User: The target is a DUF721 domain-containing protein from unclassified Candidatus Peregrinibacteria.

Target sequence: MTKAANRYGVGKEIQAVKICHDFSQMIPVLFYDKETPEKYIKPAYFKKDMLVIEVESPAWAQEIIMRKPQIIDEMNKKAGRQIIKSLRTQLR

Starting nanobody, numbered sequentially: EVQLVESGGGLVQPGRSLTLSCAASGFTISNAVLGWYRQAPGKQRELVAAIFRSFPLYADSVKGRFTISRDNAKNSIYLQMNSLRPEDTALYYCAADDLDTDEDYWGQGTQVTVSS

Expert: All structures and binding outcomes here are computed predictions, not measurements.

User: The first design is L57→F + D97→E. Binder L57, in CDR2, touches target A16 and V17, while D97, in CDR3, hydrogen-bonds to target Q15. What happens?

Expert: Predicted binding is greatly reduced, so the start remains the reference. No reliable pose emerges to show which replacement is responsible.

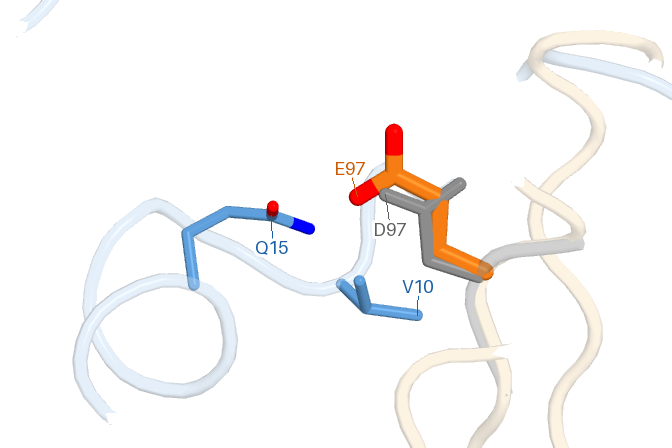
D97→E overlaid on the reference pose near target V10 and Q15, with the old side chain gray, the new orange and target residues blue. In every panel, a dashed line is a polar contact in that particular model; a bond that most other predictions lack is treated as absent in the text.

User: What about F52→Y + R53→S in CDR2? F52 rests on target V17, K18 and H21, and R53 on H21.

Expert: Predicted binding is essentially unchanged. Y52 keeps target K18 and H21, while S53 only grazes H21. Retaining an aromatic ring probably preserves enough packing.

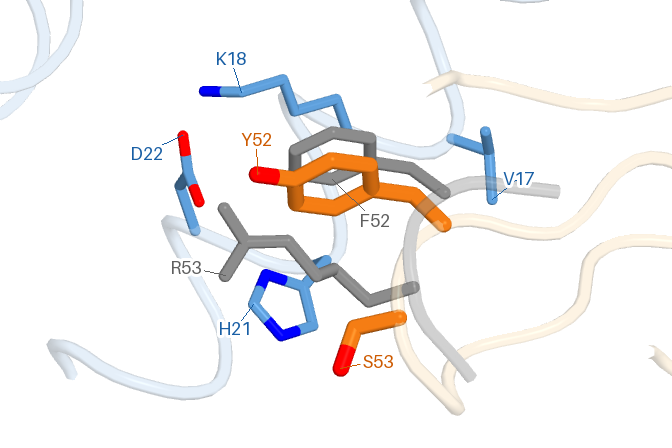
F52→Y + R53→S beside target V17, K18 and H21.

User: And G35→S + R53→K? G35, in CDR1, brushes target I14, and R53 meets target H21.

Expert: The predicted effect is strongly negative, with no dependable pose. Position 35 may lack room for a side chain, though the lysine could also matter.

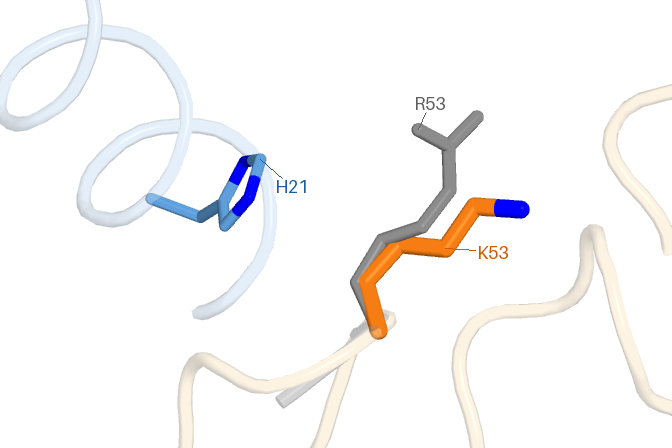
R53→K overlaid on the reference pose beside target H21.

User: Next is L34→T + A50→K. L34, in CDR1, grazes target I14, and A50, in CDR2, sits against target V17.

Expert: This is expected to be a much weaker binder, and its placement is uncertain. A long, charged lysine may fit poorly against valine, or losing leucine may disturb the nanobody's core.

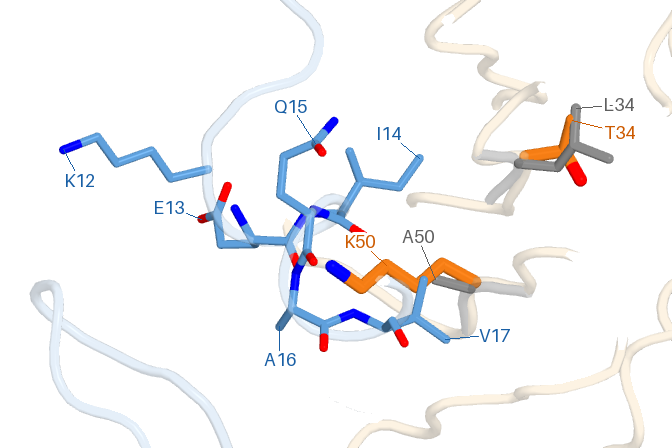
L34→T + A50→K overlaid on the reference pose near target I14 and V17.

User: How does G35→M + F52→L fare? G35 lies just within reach of target I14, and F52 covers target V17, K18 and H21.

Expert: Predicted binding is sharply reduced, leaving no trustworthy pose. Crowding at 35 and loss of the ring at 52 are both plausible causes.

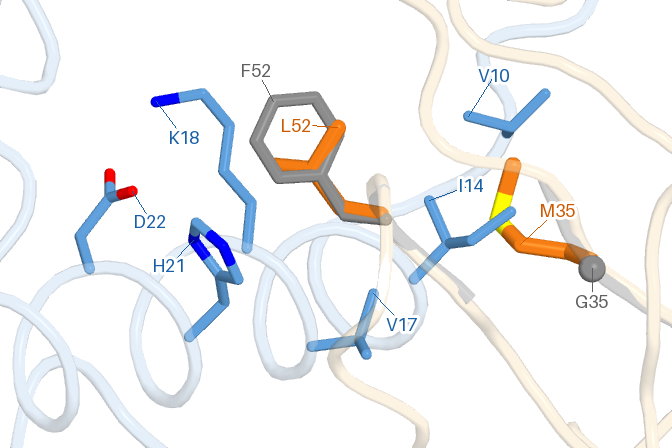
G35→M + F52→L overlaid on the reference pose near target I14, V17, K18 and H21.

User: Consider F52→Q + D104→L. F52 covers that same patch, and D104, in CDR3, touches target V10.

Expert: A far weaker binder is expected. The contacts cannot be read reliably, but polar glutamine may substitute poorly for a flat aromatic face.

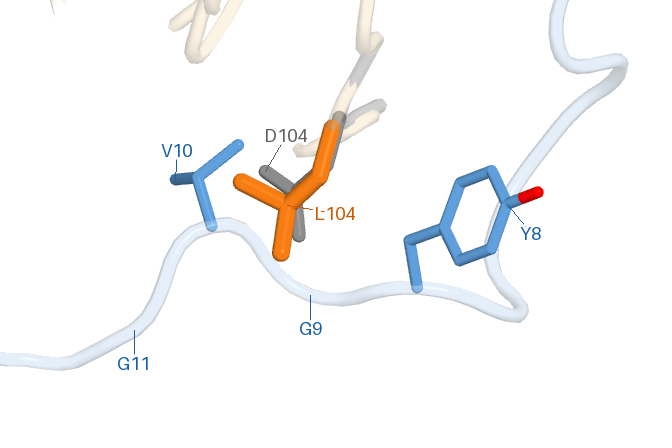
D104→L overlaid on the reference pose near target V10 and G11.

User: What of F55→Y + D104→F? F55, in CDR2, contacts target C20, H21 and P43, and D104 meets target V10.

Expert: Predicted binding is improved, and this becomes the reference. Y55 keeps those contacts and adds target V17, while F104 lies against target G11. Broader aromatic packing may help, though neither replacement is tested alone.

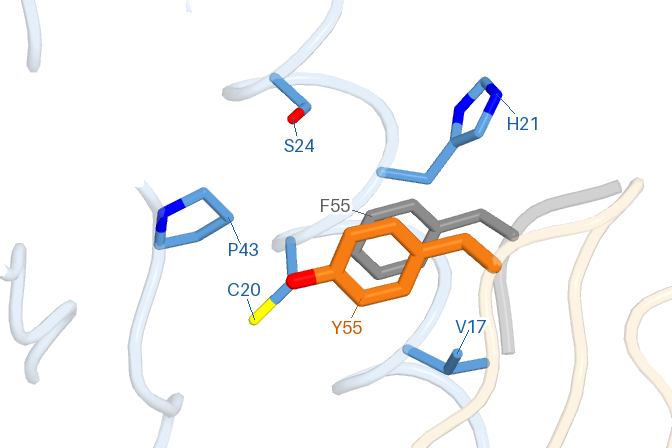
F55→Y among target V17, C20, H21 and P43.

User: Now L57→M + L99→W? L57 touches target A16 and V17, and L99, in CDR3, touches target K18.

Expert: The predicted effect is positive, and both are carried into the reference. M57 additionally reaches target C20. W99 lies against target Q15, K18 and R81, hydrogen-bonds to the target's A79 backbone, and bonds to R81 through its own backbone. Binder D102 gains a salt bridge to target R81. This wider footprint plausibly explains the pair's gain.

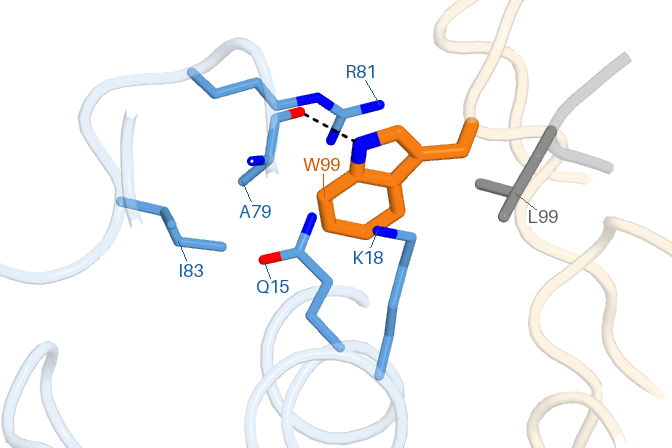
L99→W among target Q15, K18, A79 and R81.

User: How about F52→S + Y55→I? Both rings touch target V17 and H21, with F52 also on target K18 and Y55 on target C20.

Expert: Predicted binding is greatly reduced, without a credible pose. Removing both rings probably strips away much of the packing on the target helix.

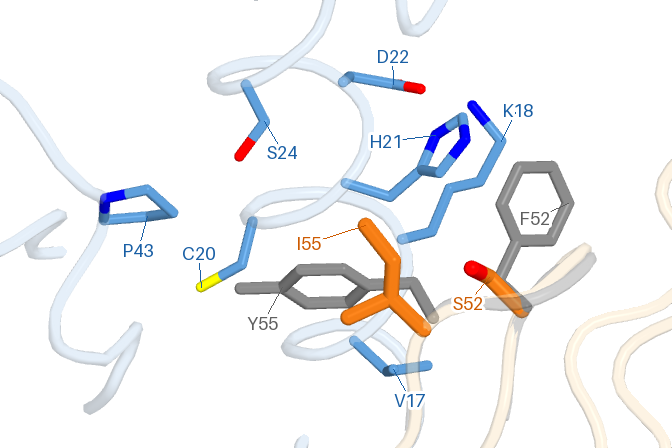
F52→S + Y55→I overlaid on the reference pose near target V17, K18, C20 and H21.

User: And D97→W + E103→D in CDR3? D97 now only skims target I14, Q15 and R81, and E103 has no consistent contact.

Expert: Predicted binding is about the same, so the reference stays. W97 meets target N6, K12, I14 and Q15, and D103 forms a salt bridge with target K3. The added contacts do not explain the flat result.

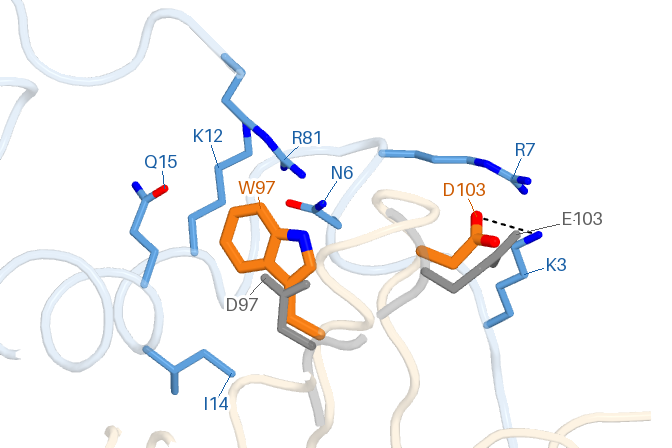
D97→W + E103→D near target K3, N6, K12, I14 and Q15.

User: What does A50→S + Y55→F do? A50 touches target V17, and Y55 spans target V17, C20 and H21.

Expert: Its predicted effect is strongly negative, and the pose is unresolved. Since the start accommodates F55, suspicion falls more on serine, whose hydroxyl may be unwelcome against valine.

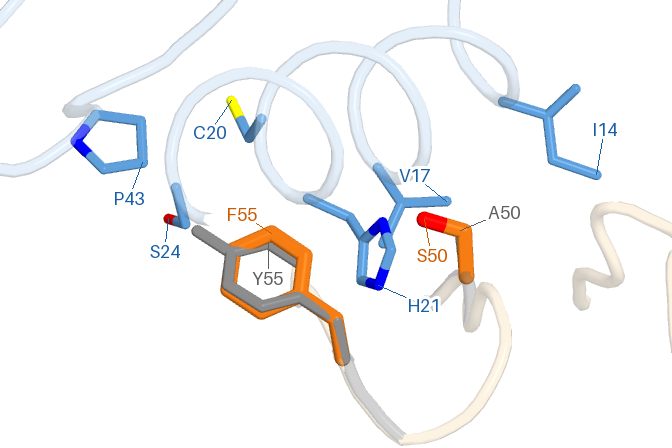
A50→S + Y55→F overlaid on the reference pose near target V17, C20 and H21.

User: Next, Y55→S + W99→R? Y55 covers target V17, C20 and H21, while W99 engages target Q15, K18, A79 and R81.

Expert: This is expected to be a weaker binder. S55 retains only target H21, with a hydrogen bond, and R99 puts positive charge beside target K18. Binder D102 loses its bridge to target R81. Lost packing and charge repulsion may both contribute.

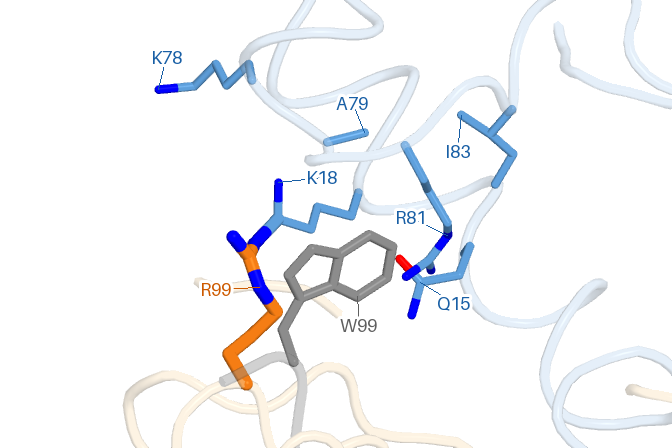
W99→R near target Q15, K18, A79 and R81.

User: What about V33→I + E103→R? V33, in CDR1, contacts target I14 and K18, while E103 has no stable partner.

Expert: Predicted binding is improved, making this the reference. I33 adds target Q15, R103 lightly brushes target R7, and W99 now also presses against target A79. Isoleucine's extra carbon may fill space along the helix, but the charge reversal could contribute too.

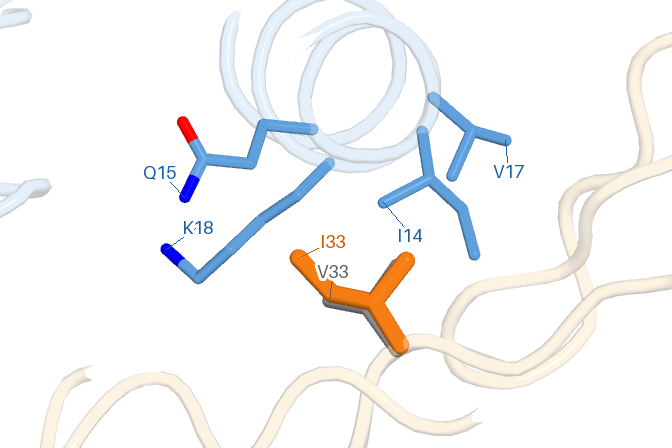
V33→I beside target I14, Q15 and K18.

User: And Y55→W + Y105→W? Y55 lies on target V17, C20 and H21, and Y105, in CDR3, on target A4.

Expert: The predicted effect is roughly neutral, and neither is kept. W55 trades target V17 for S24 and P43, while W105 makes no lasting contact. Position 55 seems to accept a larger ring, although gains and losses could be cancelling.

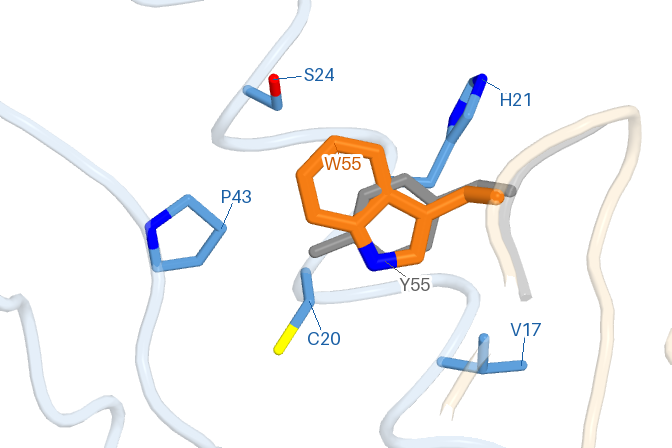
Y55→W near target C20, H21, S24 and P43.

User: How does F52→I + Y55→F do? Binder F52 and Y55 together cover target V17, K18, C20 and H21.

Expert: Predicted binding is greatly reduced. I52 keeps the same partners, but F55 holds only target H21. Binder R53 loses target H21, and binder M57 loses target A16. A branched side chain at 52, perhaps with the missing hydroxyl at 55, may seat CDR2 less well.

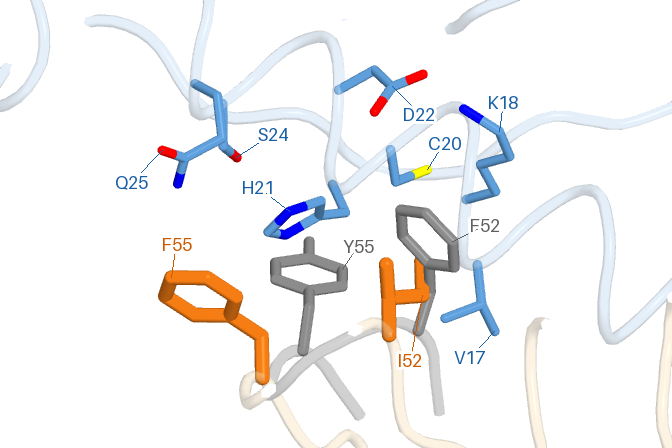
F52→I + Y55→F beside target V17, K18, C20 and H21.

User: Consider W99→L + D102→W in CDR3. W99 engages target Q15, K18, A79, R81 and I83, and D102 forms salt bridges with target R7 and R81.

Expert: A much weaker binder is expected. L99 touches only target K18, and W102 scarcely reaches target R7 and G80. Losing the tryptophan's contacts and the salt bridges together probably loosens CDR3.

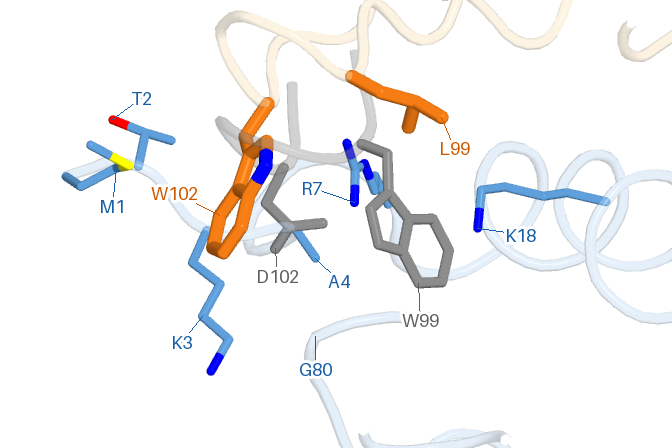
W99→L + D102→W near target R7, K18 and G80.

User: What of W99→E + R103→D? W99 has those same partners, and R103 grazes target R7.

Expert: The predicted effect is negative. E99 retains only target K18, D103 has no steady partner, and binder D102 loses its bridge to target R81. The smaller footprint may contribute, as may the charge reversal at 103.

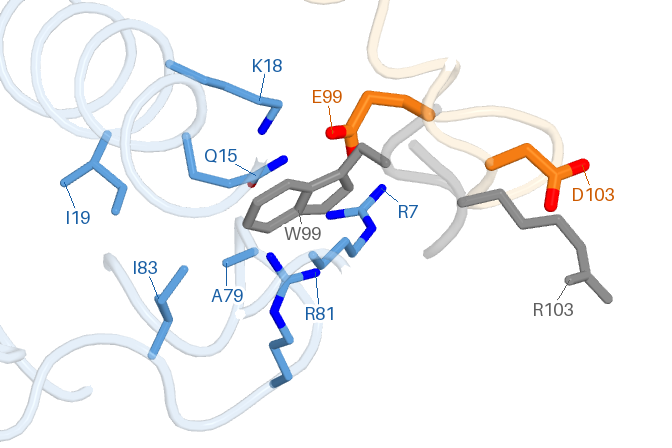
W99→E + R103→D near target R7, K18 and R81.

User: And F52→Y + W99→E? F52 touches target V17, K18 and H21, and W99 touches target Q15, K18, A79, R81 and I83.

Expert: Predicted binding is about unchanged, so the reference stands. Y52 keeps its partners, while E99 moves to target R7. Binder D102 loses its bridge to target R81, and binder R45 replaces Y37 in bonding to the target's V10 backbone. Rearrangement may offset the lost tryptophan, but the contacts do not clearly explain why glutamate is tolerated here.

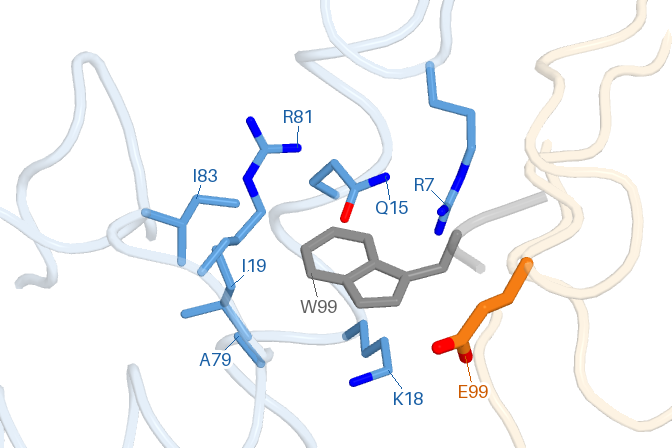
W99→E near target R7, Q15, K18 and R81.

User: Which design is best overall, and what does this target want?

Expert: The best carries V33→I + F55→Y + L57→M + L99→W + E103→R + D104→F. It has a confidently modelled interface and is expected to be a much stronger binder than the start.

Its sequence: EVQLVESGGGLVQPGRSLTLSCAASGFTISNAILGWYRQAPGKQRELVAAIFRSYPMYADSVKGRFTISRDNAKNSIYLQMNSLRPEDTALYYCAADDWDTDRFYWGQGTQVTVSS

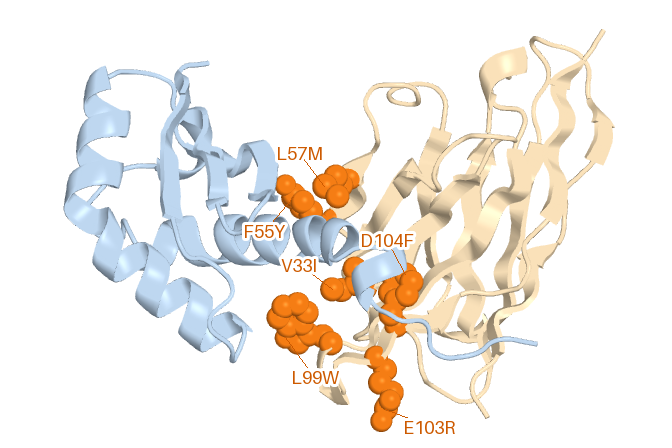
The whole final complex, with the target pale blue, the binder pale orange and side chains differing from the start as orange spheres.

The predictions favor a largely hydrophobic binder surface along the target helix from I14 to H21: isoleucine at 33, alanine at 50, phenylalanine or tyrosine at 52, tyrosine or tryptophan at 55, and methionine at 57. Binder framework residues Y37, L47 and W106 extend this surface toward target V10 and E13.

In CDR3, they favor tryptophan at 99, reaching from target K18 to A79 and R81, though one combination does without it. Binder D97 and D102 complement nearby target arginines, and F104 makes a backbone hydrogen bond with target A5.

The predictions argue against nonaromatic residues at 52 or 55, enlarging G35, polar or charged residues at 50, and removing W99 and D102 together. Because every replacement comes paired with another, these single-position preferences remain inferences.